Engineer: The target is a resolvase/invertase-type recombinase catalytic domain-containing protein from Bacillota: MKKQKTEVVVYFPYGDKEKEKLVKNYCKNNDYKIVQIFRGSNDIDLDDIMWDKAIFKMYNTIIDLSKKHKIEKVILYELNDLNYGLHSQIAICEYMLQVDVIVETIKQGEYVLDFNFDSSLEIIS

The starting binder is a nanobody: QVQLVESGGGLVQTGGSLRLSCAASGRTSSILSMGWFRQAPGKEREFVSSIFWLSGTTFYANSVKGRFTISRDNAKNTVYLQMNSLKAEDTAVYYCAAIVFFRPSIIRPENYDYWGQGTQVTVSS

Folding the sequences together gives this model.
Amino acid sequence: MKKQKTEVVVYFPYGDKEKEKLVKNYCKNNDYKIVQIFRGSNDIDLDDIMWDKAIFKMYNTIIDLSKKHKIEKVILYELNDLNYGLHSQIAICEYMLQVDVIVETIKQGEYVLDFNFDSSLEIIS
Amino acid sequence: QVQLVESGGGLVQTGGSLRLSCAASGRTSSILSMGWFRQAPGKEREFVSSIFWLSGTTFYANSVKGRFTISRDNAKNTVYLQMNSLKAEDTAVYYCAAIVFFRPSIIRPENYDYWGQGTQVTVSS
């Protein structure tokens, strides 16, 4: 039987051709099948109520795709490419996990591995 | 579509403890994150703590670190806030809240779609 490639979606910042190349090469080197590409928006008004439309579209597209595909990962270069503060970057990763999608970064590894800096280090339990 | 009911508030002396509960009902499978906020008289509603629904990863405001613990009981669809070493400045109405629509910032009250009625916590000397 033929081995199924890990199906992924990819994200990189608006107009960042260097990161686009890095992310695509990373997927090739890991034998990932890119199902969809998302490019970050040029909208600098990144109010949490008025989201970066590319990230919102990515999440909803993953929900729709999971009806027919097993999208396993979102690939990006680094968490800061999500263009939010740390709490929001972690929330995006957590919400993807809720739909069985792992956020994997080139610079920082998979969300779960990098979460050894765990936000719950804020003490008790 | 989600109803939140807080309980466990009351009067306690400084150094004492209280445990707040927030029972979620309705379409609880849509919850992405749960949080606790508080509002003292004459002040704006402020973030206290949050927990991601799937992983149980937690965040805390600096003012409550080491004293408060948020937790979740999966079987009961209930989140808890264990409040220890209470201080006069912890006196407030405490609100439970839930994020259902994909919104990354967990610290902004505007991102929370459903709110409880609030429960009064009063810390006296």

Where do they meet?

Analyst: Mainly along the target's helix from H87 to Q98, with I55 and Y59 nearby, and all three CDRs take part. Numbering is sequential along each chain, not an antibody scheme. Every structure and outcome here is computed, not measured in the lab.

Engineer: Call the best design so far the parent. The binder's S33, in CDR1, rests against target Y95. What does S33T do?

Analyst: Predicted binding is essentially unchanged, so the parent stays. Threonine hydrogen-bonds to Y95 and binder F59 reaches target L121, but these contacts bring no clear gain.

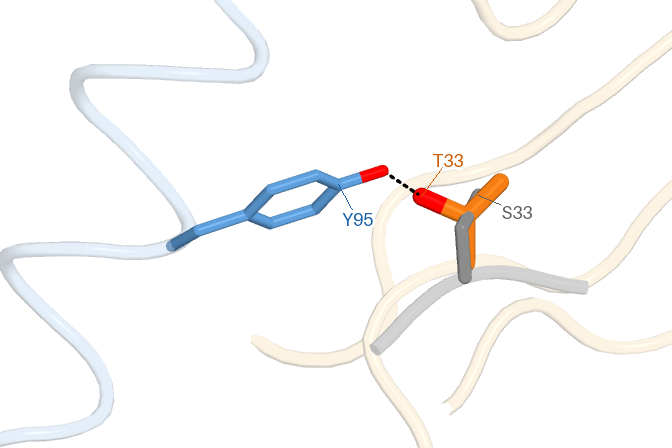
S33T beside target Y95, with the old side chain gray, the new one orange and target residues blue. In every panel, a dashed line is a polar contact in that particular model; some don't hold up in repeat predictions, and the text doesn't count them.

Engineer: And L32I+F102L? Binder L32 also touches target Y95, while F102 in CDR3 sits among the target's I55, Y59, I92 and Y95.

Analyst: Predicted binding is weaker, and the pair is dropped. The complex is too uncertain to read contacts from. Leucine may underfill the ring's space, but either swap could be responsible.

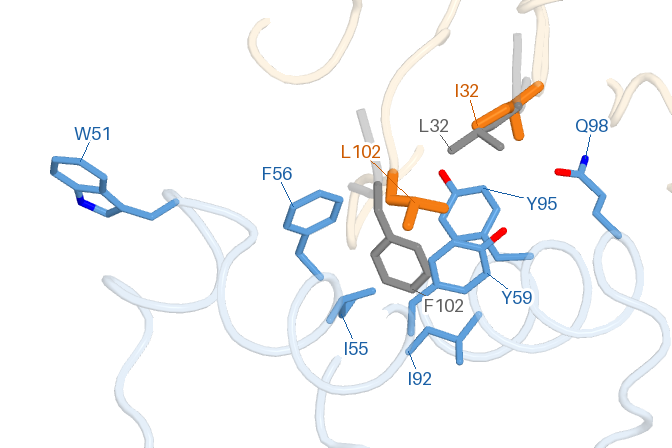
L32I+F102L with target I55, Y59, I92 and Y95.

Engineer: What about S33N+S105F? The first serine lies against target Y95; the second, in CDR3, grazes target S88.

Analyst: Predicted affinity stays about level, and the parent stands. N33 only brushes Y95, while F105 meets target Y84 and S88. The CDR3 backbone gains hydrogen bonds, but binder F52 loses target I90, so the changes may offset each other.

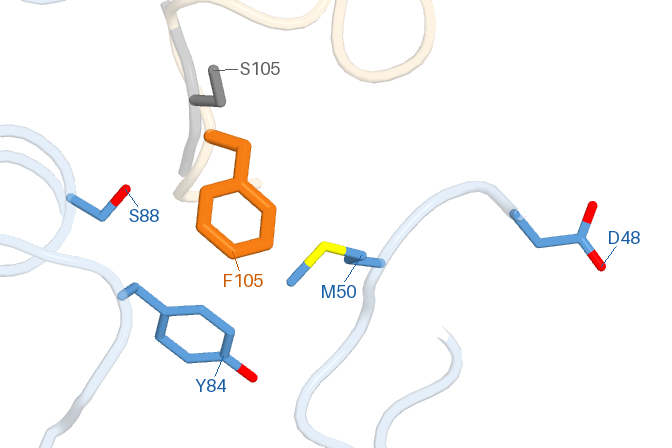
S105F near target Y84 and S88.

Engineer: Binder I31, in CDR1, hydrogen-bonds to target Q98 through its backbone. How does I31D fare?

Analyst: Predicted affinity decreases sharply, so isoleucine stays. No reliable binding geometry emerges. Aspartate could make the same backbone bond, so that contact doesn't explain the loss; the charge may unsettle the loop.

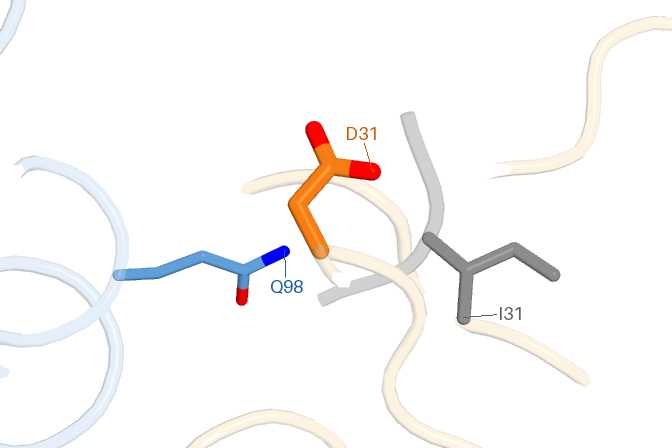
I31D near target Q98, overlaid on the parent's pose.

Engineer: In CDR2, F52 covers the target's I90, A91, E94 and Y95, and F59 touches its H87, I90 and S119. What happens with F52H+F59Q?

Analyst: Predicted binding is much weaker, with no trustworthy placement, and the variant is discarded. Two polar replacements probably strip hydrophobic cover from the helix, though their shares can't be separated.

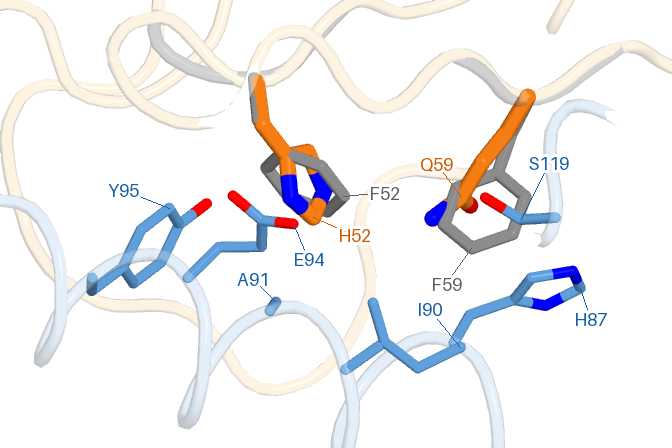
F52H+F59Q overlaid on the parent's pose, with target H87, I90, A91, E94 and Y95.

Engineer: F52V+R103I changes that same F52, plus a CDR3 arginine that skims target Y95. The result?

Analyst: It is predicted to weaken binding greatly, and neither swap is kept. Again the docking is uncertain. Valine may be too short to cover the helix, but losing the arginine could also matter.

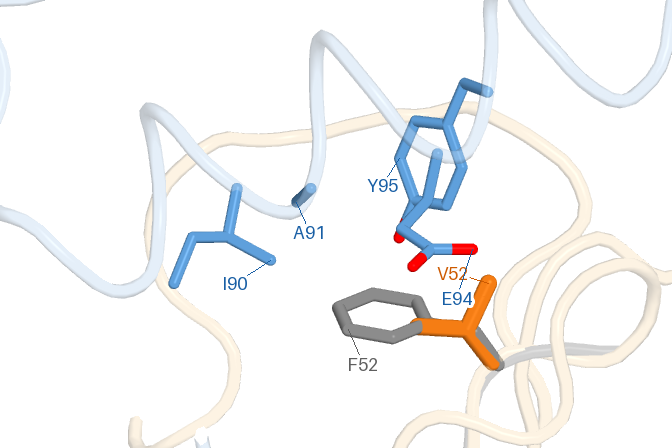
F52V overlaid on the parent's pose, facing target I90, A91, E94 and Y95.

Engineer: How about F52L+S105E, replacing the ring on the helix and the serine that grazes target S88?

Analyst: Predicted binding is stronger, and this becomes the parent. L52 keeps all the ring's partners, and E105 lies against target Y84. Binder S33 and the P104 backbone gain hydrogen bonds to target Y95 and S88, respectively. Position 52 apparently needn't be aromatic, although this variant can't assign the gain to either swap.

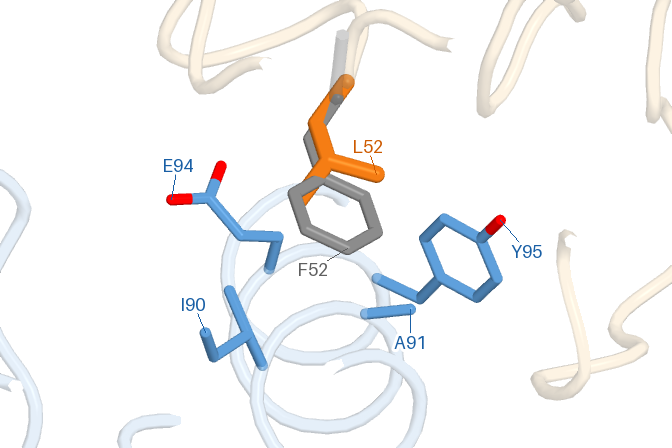
F52L against target I90, A91, E94 and Y95.

Engineer: Binder S33 now both touches and hydrogen-bonds to target Y95. What does S33R do?

Analyst: Predicted binding is greatly reduced, so serine stays. There is no dependable model of the complex. Since threonine and asparagine are tolerated in earlier variants, arginine is probably too long, or its charge unwelcome, beside Y95.

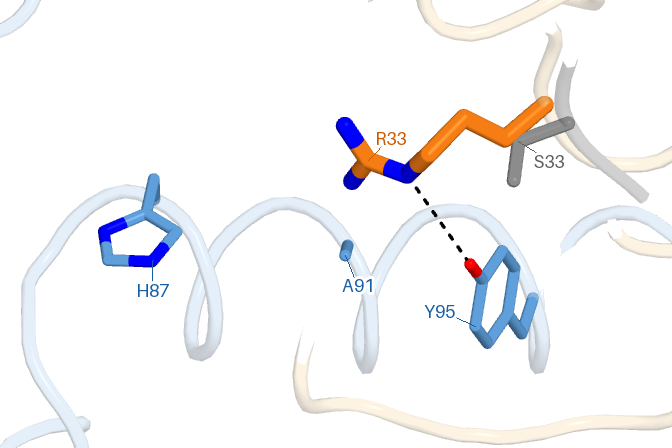
S33R with target H87, A91 and Y95.

Engineer: And E105S, reverting the glutamate that rests against target Y84?

Analyst: Predicted affinity decreases, and E105 is retained. Serine goes back to grazing target S88. This isolates a contribution from glutamate, plausibly its reach to Y84. Reach alone may not suffice, since F105 also gets there, alongside S33N, without a gain.

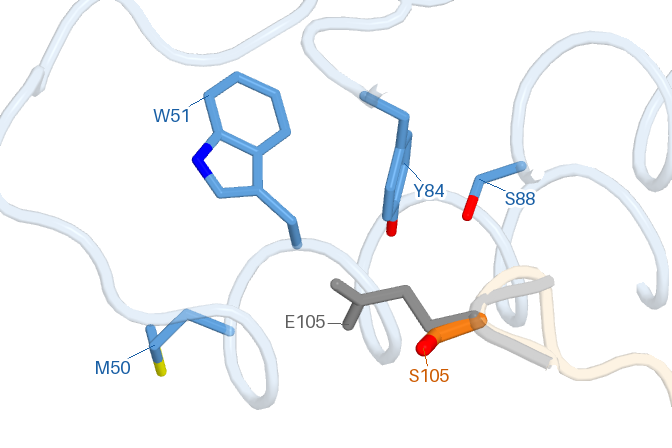
E105S near target Y84 and S88.

Engineer: What of L32I+R108D? L32 leans on target Y95, and R108 in CDR3 has only a glancing contact with target M50.

Analyst: The pair is predicted to weaken binding and is set aside. I32 still touches Y95, D108 has no lasting partner, and binder S33 loses its packing against Y95. Binder E105 gains hydrogen bonds to target H87 and S88, yet that is not enough. Both variants containing L32I lose ground, but neither isolates it.

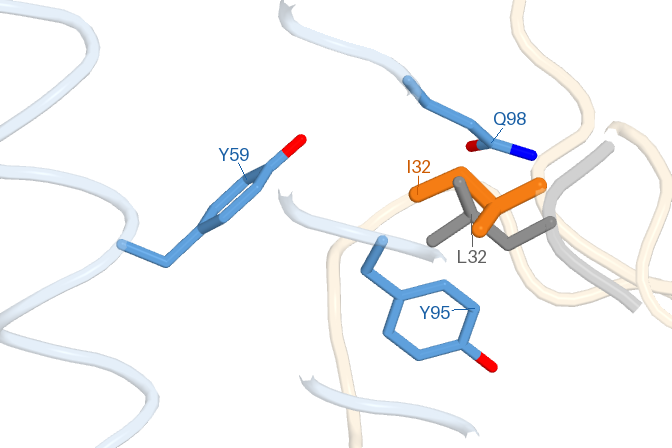
L32I with target Y59, Y95 and Q98.

Engineer: In this parent, CDR2's T57 makes only light contact with target I90 and E94. What does T57R give?

Analyst: Predicted binding is improved, making this the new parent. Arginine lies along I90, forms a salt bridge with E94 and hydrogen-bonds to the backbone of target L113, though binder S33 loses its packing against Y95. A long stem with a positive tip probably suits a hydrophobic patch beside an acid.

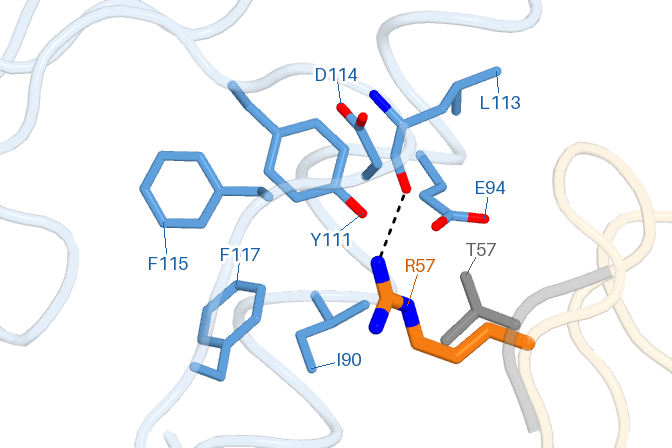
T57R with target I90, E94 and L113.

Engineer: Binder I107, in CDR3, nestles against I124 in the target's tail. How does I107D do?

Analyst: Predicted affinity increases, and the swap is carried forward. Aspartate only brushes target I124 and S125, while binder R103 gains contact with target F56. The local contacts don't explain the gain; CDR3 may settle differently.

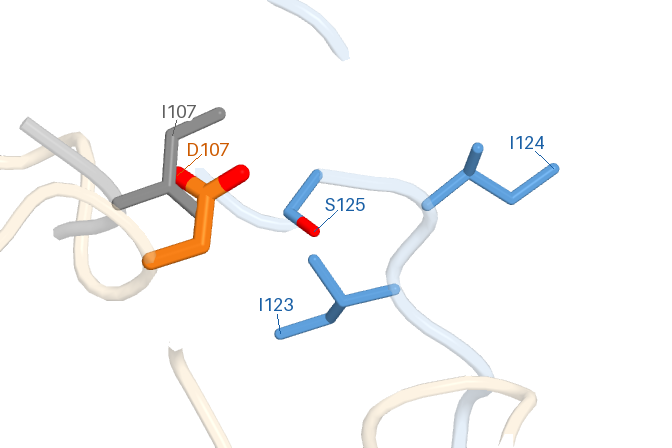
I107D beside target I123, I124 and S125.

Engineer: Consider S55N+D107Y. S55 in CDR2 hydrogen-bonds to target E94 through both backbone and side chain, and D107 skims the target's tail.

Analyst: Predicted binding is far weaker, so the parent holds. N55 touches target E94 and L113 but makes neither hydrogen bond, and Y107 just reaches target S88. The lost bonds are a plausible cause, but the variant also gives up the favorable aspartate.

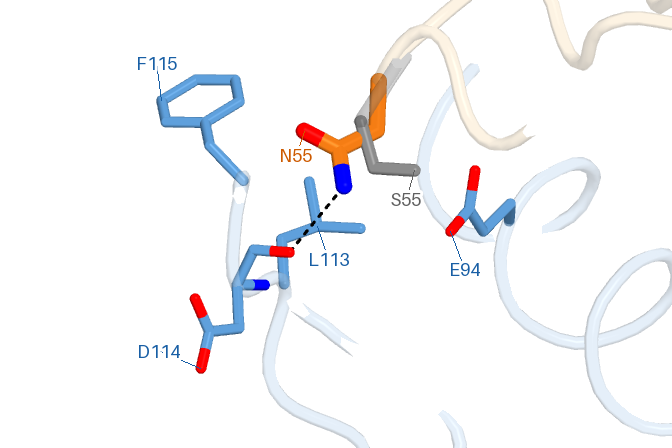
S55N near target E94 and L113.

Engineer: What about R57I, replacing the arginine that lies along target I90 and pairs with E94?

Analyst: It is predicted to weaken binding, so arginine remains. Isoleucine touches target L121 instead, binder F59 loses that residue, and binder I31 loses its bond to target Q98. With threonine also inferior, length and positive charge seem to count here.

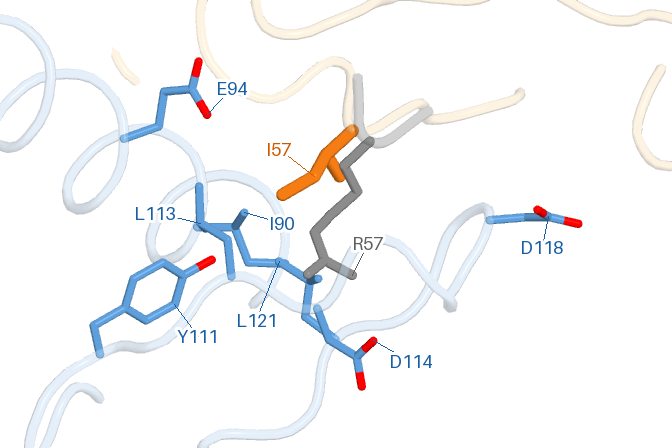
R57I with target I90, E94 and L121.

Engineer: And L52I+F102Y? L52 covers target I90, A91 and E94; F102 is now surrounded by target I55, F56, Y59, I92, Y95 and M96.

Analyst: Predicted affinity decreases steeply, and both swaps are dropped. I52 loses I90, Y102 loses M96, and binder S55 loses its backbone bond to E94. Branching near the backbone may fit poorly at 52, as with valine, or the hydroxyl may not suit the hydrophobic pocket. Neither is isolated.

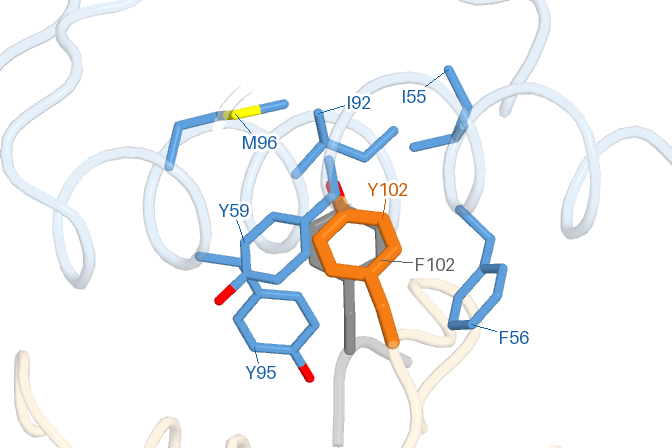
F102Y among target I55, F56, Y59, I92, Y95 and M96.

Engineer: What does F102E do alone, replacing the ring in that pocket?

Analyst: Predicted binding is reduced, and phenylalanine stays. Glutamate keeps target F56, Y59 and Y95 and hydrogen-bonds to target N60, but loses I55, I92 and M96. One polar bond probably can't repay the lost hydrophobic packing.

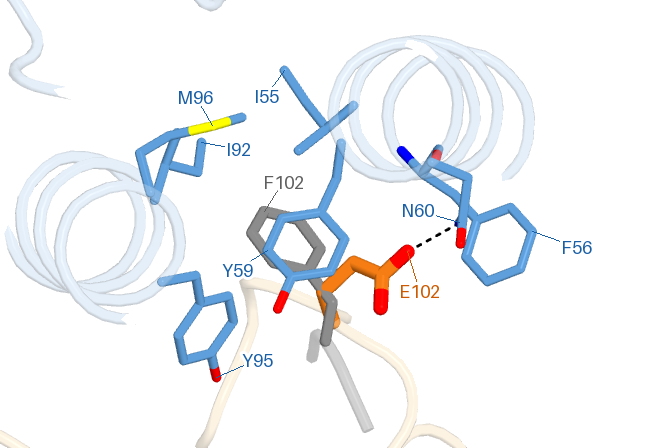
F102E with target I55, F56, Y59, N60, I92, Y95 and M96.

Engineer: How does S55L fare, replacing the serine that bonds to target E94 through backbone and hydroxyl?

Analyst: Predicted binding is much weaker, so serine is kept. Leucine retains the backbone bond and touches target E94 and F117, but the hydroxyl's bond is gone. Binder L54 and F59 also lose target L113 and L121, respectively. Together with the asparagine variant, this suggests a spot that needs a small hydrogen-bond donor.

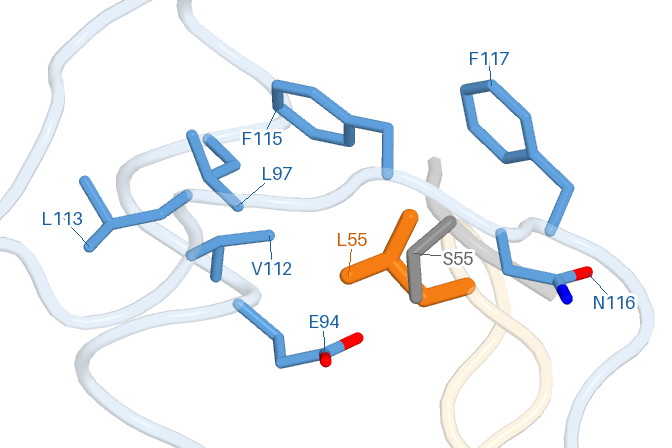
S55L near target E94, L113 and F117.

Engineer: Which design comes out best overall?

Analyst: The one carrying F52L+T57R+S105E+I107D, with a confidently modelled interface and far stronger predicted binding than the start: QVQLVESGGGLVQTGGSLRLSCAASGRTSSILSMGWFRQAPGKEREFVSSILWLSGRTFYANSVKGRFTISRDNAKNTVYLQMNSLKAEDTAVYYCAAIVFFRPEIDRPENYDYWGQGTQVTVSS

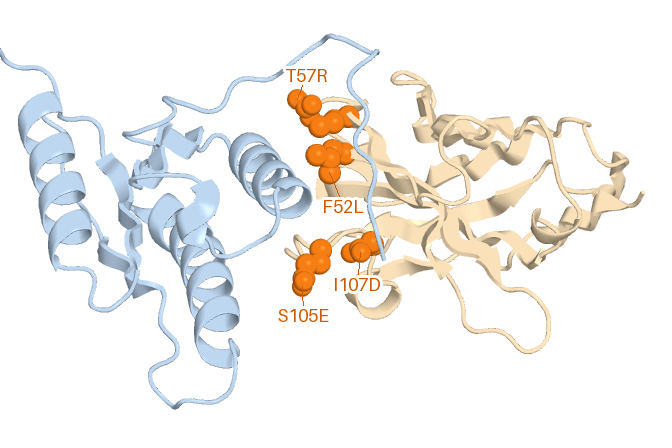
The whole final complex, with the target pale blue, the binder pale orange and side chains that differ from the start as orange spheres.

Engineer: So what does this target want from a binder?

Analyst: The predictions favor hydrophobic cover along its helix, with precise polar partners for its E94. On the binder, that means leucine or phenylalanine at 52, a small serine at 55 and a long, positive arginine at 57. F102 fills the pocket around target I55, I92 and M96, and E105 reaches target Y84. Aspartate is favored at 107, for unclear reasons. In CDR1, I31 bonds to target Q98 through its backbone, while L32 and a compact polar residue at 33 meet target Y95.

The modelled interface also extends to the target's tail, where binder T58 bonds to S120 and L121, F59 touches L121 and I123, and framework K65 forms a salt bridge with E122. No variant changes those binder residues singly.

The predictions disfavor an acid at 31 or 102, arginine at 33, isoleucine at 57 and bulk at 55. Polar replacements at 52 and 59, and valine or isoleucine at 52, also look risky, though that evidence comes only from paired swaps.